Mutating a nanobody against a Ran GTPase-activating protein

The target was the Ran GTPase-activating protein (RanGAP) of Fuerstiella marisgermanici.

Target sequence: MRWPWGEGGLNCVQAMPALEMLYLDNSQISDESFSEFAANCSSSNPKLSAVFLENCAITDASKAALLQLVQHPSMSKLRLTGTKISRAVFEELFAAAPELSFSYGIGGGAEE

Starting nanobody, numbered sequentially along the chain: EVQLVESGGGLVQAGGSLRLSCVASGITSDDYILAWYRQPPGNERDWVATIFSDLVKYADSVKGRFTVSRDNAKNTLYLQMNSLEPEDTATYYCWDPDTEIWGQGTLVTVSS

All structures and binding outcomes described here were predicted computationally, not measured.

1. The predicted effect of the binder mutations F52L/S53R/L55P was strongly detrimental. In the starting CDR2 loop, F52 lay against target R87, F90, E91, F94 and Y104, S53 hydrogen-bonded to target R87, and L55 touched target E91 and F94. The candidate could not be placed reliably, perhaps partly because leucine covers less surface than an aromatic ring. The starting design was retained.

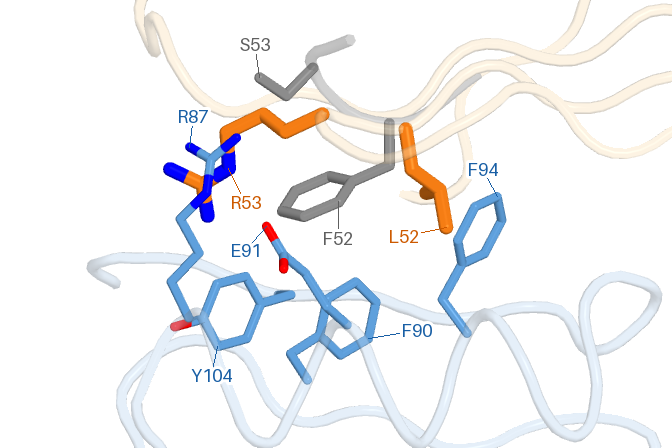
F52L and S53R laid onto the earlier pose near target R87, F90, E91 and F94, with old side chains gray, new ones orange and target residues blue. In every panel, a dashed line is a polar contact in that particular model; a bond that most other predictions lack is treated as absent in the text.

2. With D98N in the binder's CDR3, predicted affinity roughly matched that of the starting design. The similarly sized asparagine kept the backbone hydrogen bond to target R79 and the hydrogen bond to target T81. It traded packing against target S103 for a bond to the backbone of target Y104, apparently an even exchange, and was not adopted.

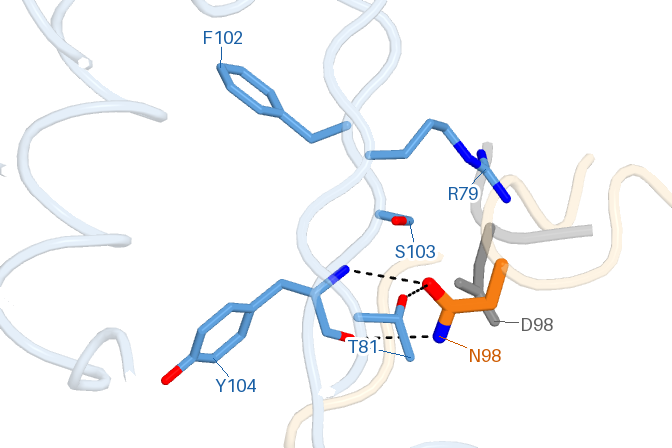
D98N beside target R79, T81, S103 and Y104.

3. Given F52V/S53W/P97Y, the binder was expected to bind far worse. Binder P97 had rested against target S101 and made a backbone hydrogen bond to target R79, while F52 and S53 met the target helix. No dependable complex emerged, so the damage could not be assigned to either loop.

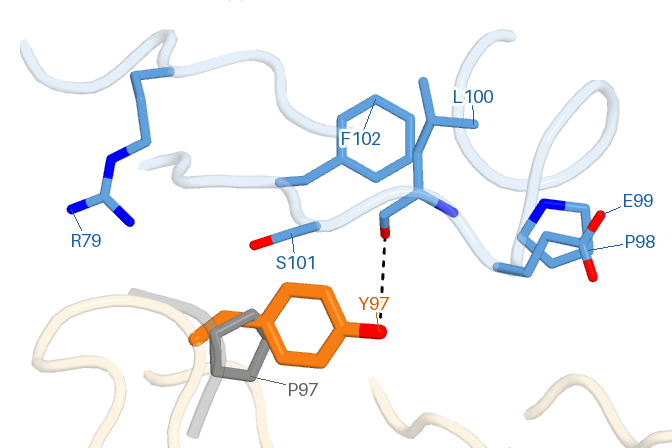
P97Y near target R79, L100, S101 and F102.

4. The computed effect of Y32F/E100D was detrimental. Binder position 32 had no stable target contact with either ring. Binder E100 had formed a salt bridge with target K77, which the shorter aspartate probably could not reach, and binder D98 also lost its packing against target S103.

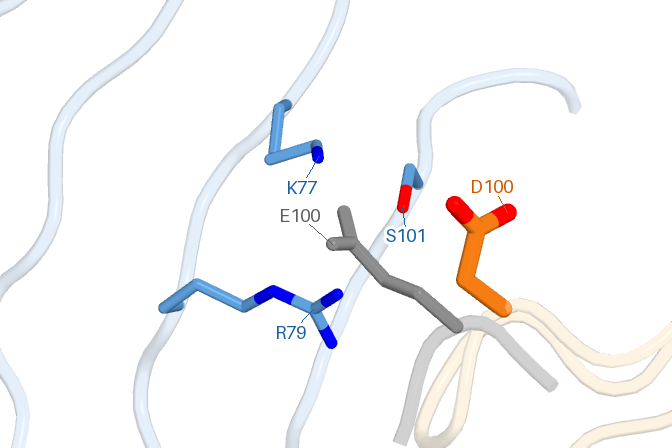
E100D near target K77, R79 and S101.

5. With K57Y on the binder, predicted affinity increased, making this the best design so far. Tyrosine lay against target F94, A95 and P98, just as lysine had. These residues form a nonpolar patch, which plausibly suited a flat aromatic ring better than a flexible, charged side chain.

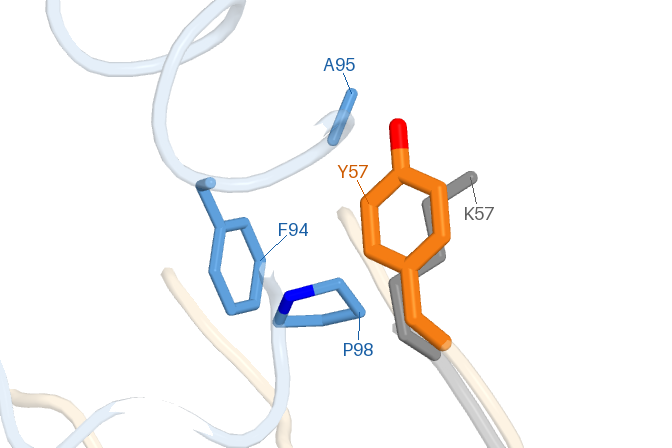
K57Y beside target F94, A95 and P98.

6. Adding I33F/L55M was expected to make the binder bind worse. Binder F33 kept isoleucine's contacts with target F90 and F102 and added F94 and S103, while M55, like leucine, touched target E91 and F94. Binder F52, however, lost contact with target E91. The contacts did not clearly explain the decline, and the candidate was dropped.

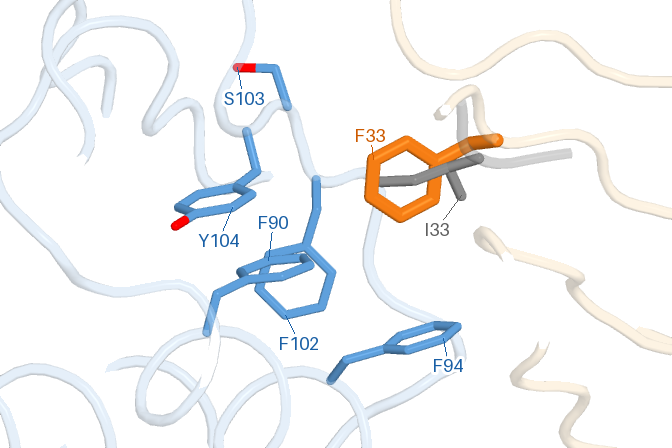
I33F among target F90, F94, F102 and S103.

7. The modelled effect of Y57G/P97F was unfavorable. Lacking a side chain, binder G57 only grazed target F94 and P98. Binder F97 kept the backbone bond to target R79 and spread over target L100, S101 and F102, but this apparently did not make up for uncovering the nonpolar patch.

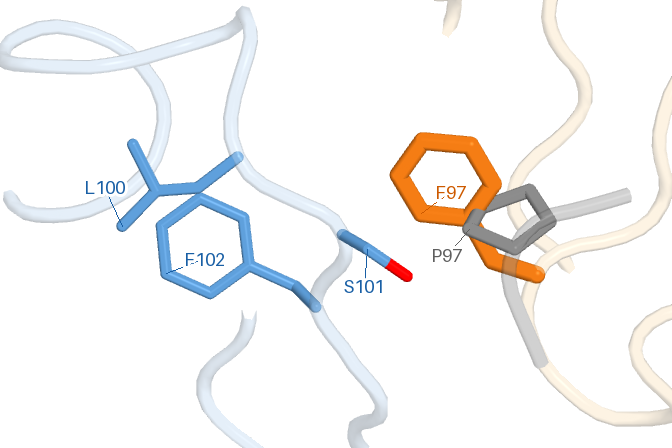
P97F beside target L100, S101 and F102.

8. With Y57W, predicted affinity fell far below that of the best design so far. Binder Y57 had fitted against target F94, A95 and P98, whereas the tryptophan candidate had no convincing binding position. This single mutation suggested a limit on the size or shape of ring that the patch could accept.

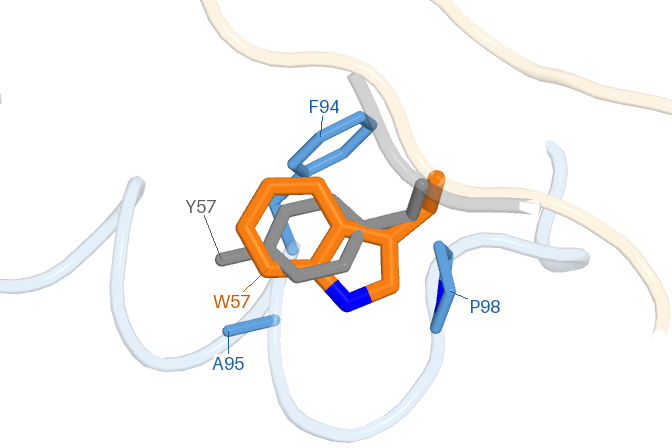
Y57W near target F94, A95 and P98.

9. A binder given T50I/F52Y was predicted to bind much more weakly. Binder T50 had touched target F94 and hydrogen-bonded to the backbone of target P98, while F52 sat among the target's aromatic residues. The complex became uncertain. Isoleucine removes a hydroxyl and tyrosine adds one, and either larger side chain may have crowded this region.

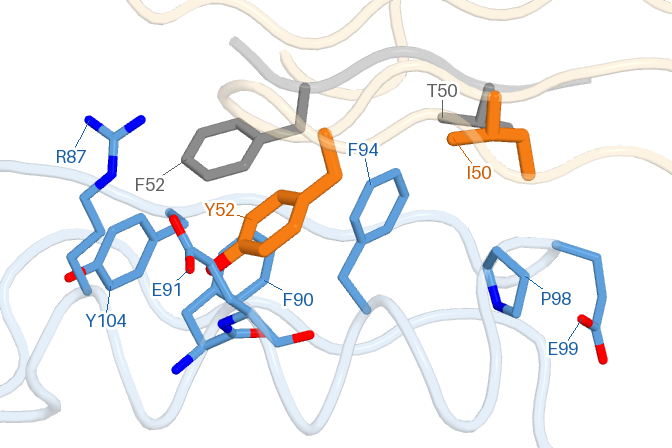
F52Y and T50I laid onto the earlier pose near target F90, F94, P98 and Y104.

10. The predicted effect of I33K/S53I was severely detrimental. Binder I33 had lain against target F90 and F102, and S53 had bonded to target R87. The new contacts could not be established, although placing a charged lysine between nonpolar rings would likely be costly.

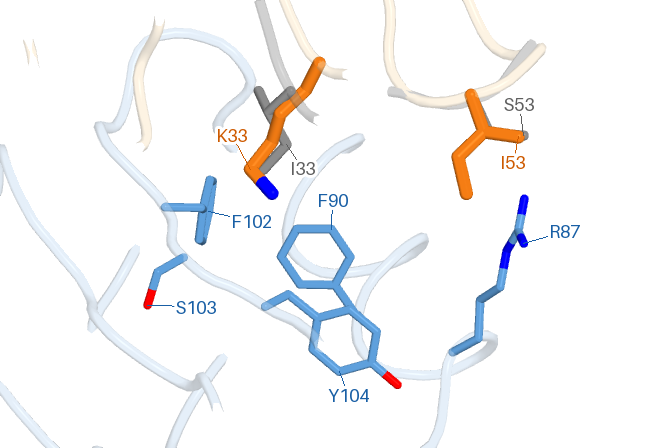
I33K and S53I near target R87, F90 and F102.

11. With L55M/V56I/P97D, computed affinity rose, and all three mutations were carried forward alongside Y57. Binder M55 still touched target E91 and F94, and position 56 remained without a lasting contact. D97 preserved proline's interactions with target R79 and S101 and added a hydrogen bond to the backbone of target F102. Binder E100 also gained packing and a salt bridge with target R79. These polar additions may have helped, but no mutation was tested alone.

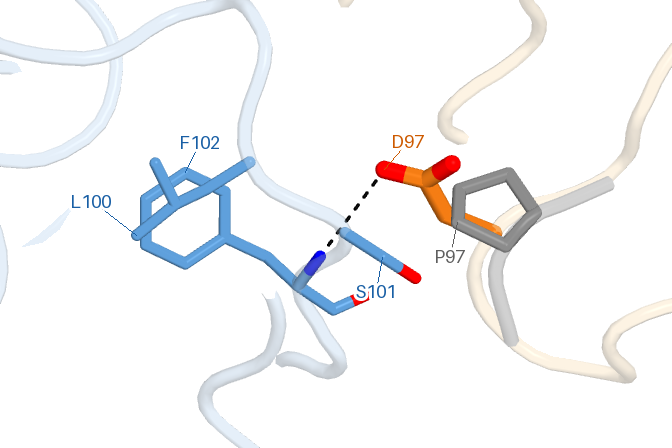
P97D beside target L100, S101 and F102.

12. Given S53G/Y57R, the binder was expected to bind far worse. Binder G53 lost the hydrogen bond to target R87, while R57 still reached target F94, A95 and P98, returning a positive charge to a patch that seemed to prefer tyrosine. Binder D97 lost its contacts with target S101 and F102. A new salt bridge from binder D30 to target R87, and packing of binder F52 against target Y104, evidently did not compensate.

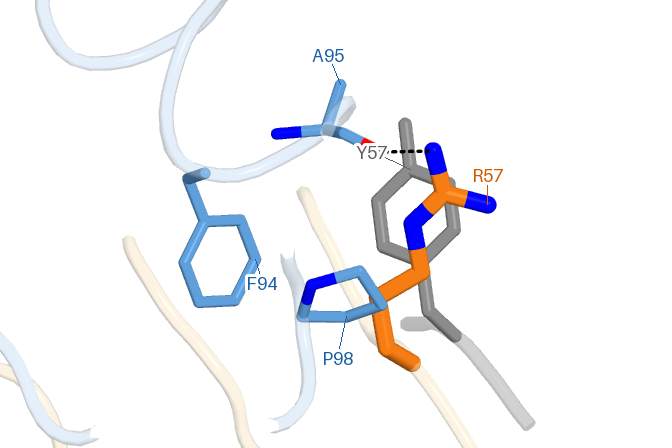
Y57R beside target F94, A95 and P98.

13. The modelled effect of I33F/W95M was favorable, and both mutations were kept. Binder F33 retained target F90 and F102 and extended to S103 and I106. W95 had only brushed target S101, and M95 made no persistent contact. Binder F52 gained packing against target Y104 and D98 bonded to the backbone of target G105, although D97 let go of target S101 and F102. Since I33F also appeared in candidate 6, either its value depended on its neighbors or W95M supplied the gain.

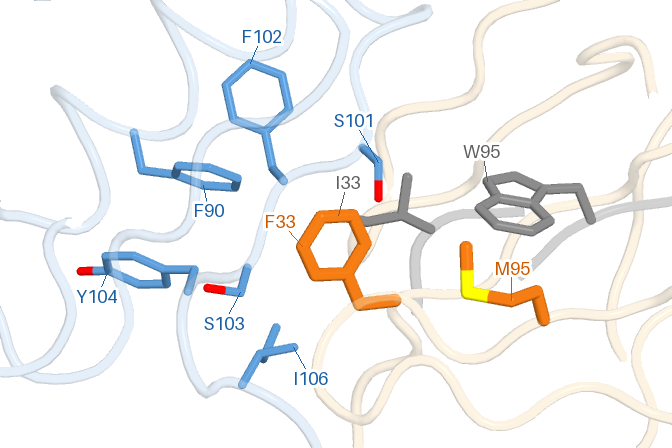
I33F and W95M near target F90, S101, F102, S103 and I106.

14. With F33Y/S53P, predicted affinity dropped sharply. Binder F33 had nestled against target F90, F102, S103 and I106, and S53 had bonded to target R87, but this candidate had no trustworthy placement. Burying a hydroxyl or constraining CDR2 with proline could each have been responsible.

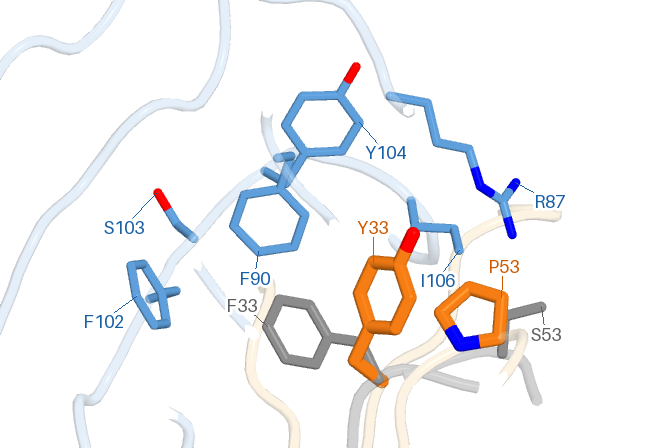
F33Y and S53P laid onto the earlier pose near target R87, F90, F102 and I106.

15. On receiving F52R/D98N/E100D, the binder was predicted to bind far worse. The mutations affected F52's packing around target F90 and F94, D98's bonds to the target's Y104–I106 backbone, and E100's salt bridges with target K77 and R79. No reliable complex resulted. D98N alone had been neutral in an earlier design, making the other two mutations likelier causes.

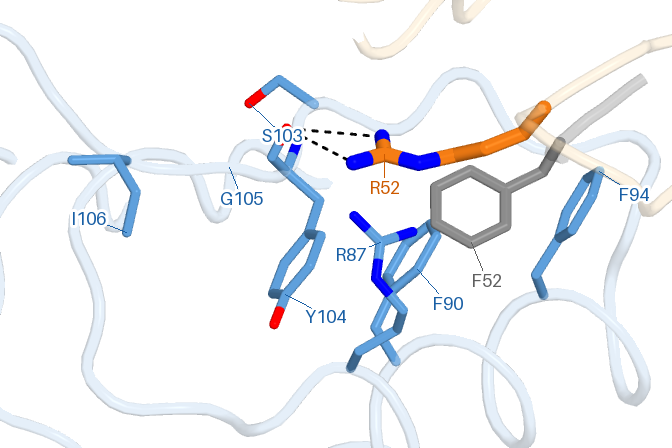
F52R near target R87, F90, F94 and Y104.

16. The computed effect of T50A/D98F was strongly unfavorable. Binder A50 still touched target F94. F98 kept its backbone bond to target R79 and leaned on target T81 and I106, but its ring could not replace aspartate's hydrogen bonds to the backbone of target Y104, G105 and I106. That loss probably mattered, and binder F52 also parted from target Y104.

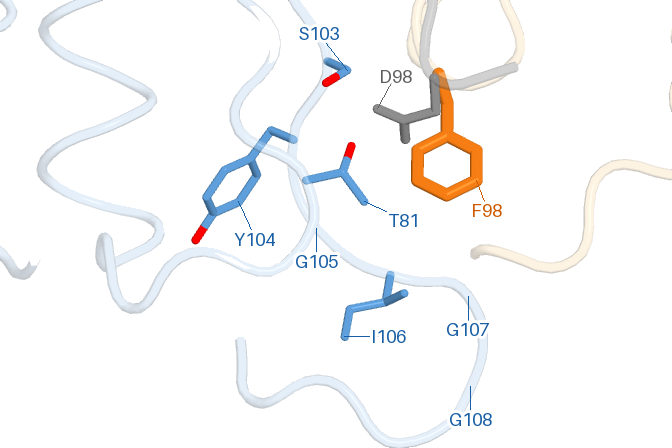
D98F near target T81, Y104, G105 and I106.

17. With M95S/D98Q, predicted affinity decreased relative to the best design so far. Binder position 95 still had no stable contact. Q98 kept the bond to target R79 and touched target S103, but along the target's Y104–I106 backbone it bonded only to Y104. Binder F52 lost target E91 and Y104, and E100 lost its salt bridge with target R79, suggesting a wider shift in the interface.

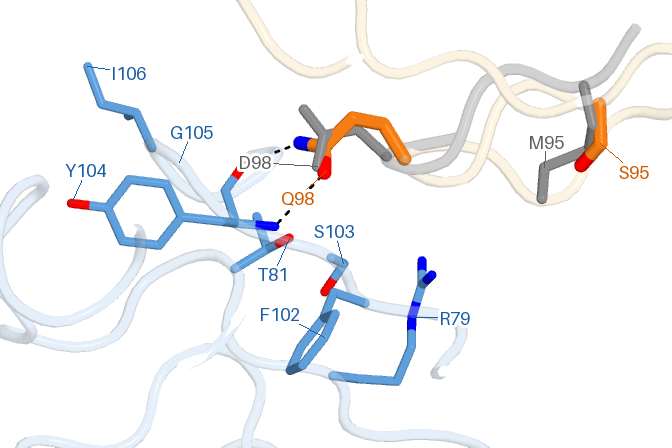
D98Q and M95S near target R79, S103, Y104 and G105.

18. Given T28D/S53N, the binder was expected to bind better, and both mutations were adopted. Binder T28 had shared a backbone-to-backbone hydrogen bond with target G107, whereas D28 had no lasting contact. N53 only skimmed target R87, to which serine had hydrogen-bonded. The contacts did not explain this improvement.

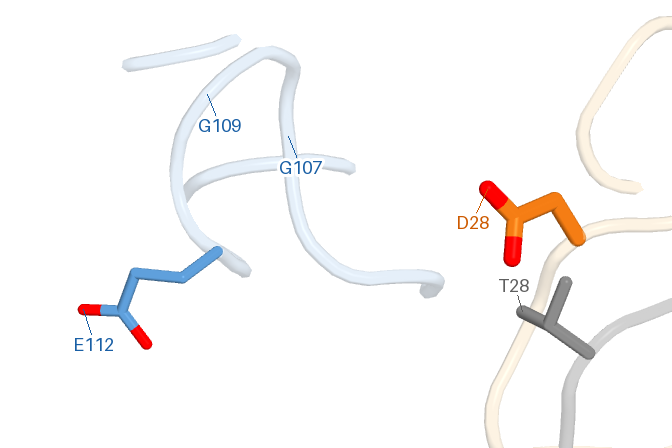
T28D near target G107, G109 and E112.

Candidate 18 was the best design overall. It carried T28D/I33F/S53N/L55M/V56I/K57Y/W95M/P97D, had a confidently modelled interface, and was predicted to bind far better than the starting nanobody.

Final sequence: EVQLVESGGGLVQAGGSLRLSCVASGIDSDDYFLAWYRQPPGNERDWVATIFNDMIYYADSVKGRFTVSRDNAKNTLYLQMNSLEPEDTATYYCMDDDTEIWGQGTLVTVSS

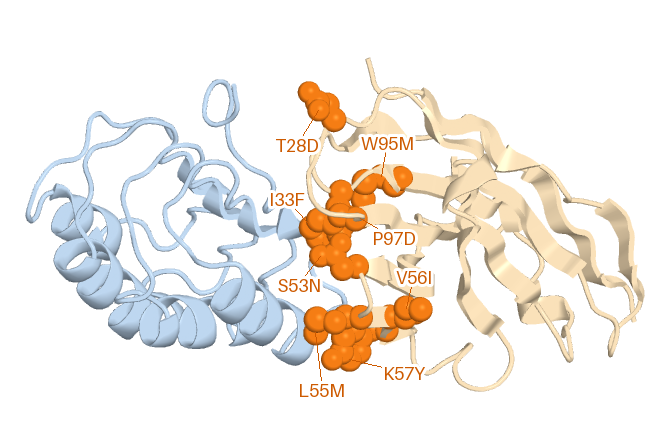
The final complex, with the target pale blue, the binder pale orange and side chains that differ from the start as orange spheres.

For this target, the predictions favored nonpolar coverage of the helix and its neighboring residues. Binder F52 sat among target F90, F94 and Y104, F33 met target F90 and F102, and Y57 covered target F94, A95 and P98, with support from binder W47, T50 and M55. Only Y57 had its benefit isolated by a single mutation.

Around this core, they favored acidic binder residues: D31 facing target R87, a compact D98 bonding to the target's loop backbone, and E100 long enough to reach target K77. Binder position 53 accepted serine or asparagine, and its hydrogen bond was not essential.

The predictions argued against tryptophan at binder position 57. Less certainly, because these mutations came in combinations, they also disfavored replacing F52, shortening E100, or placing glycine or arginine at 57, lysine or tyrosine at 33, or phenylalanine or glutamine at 98.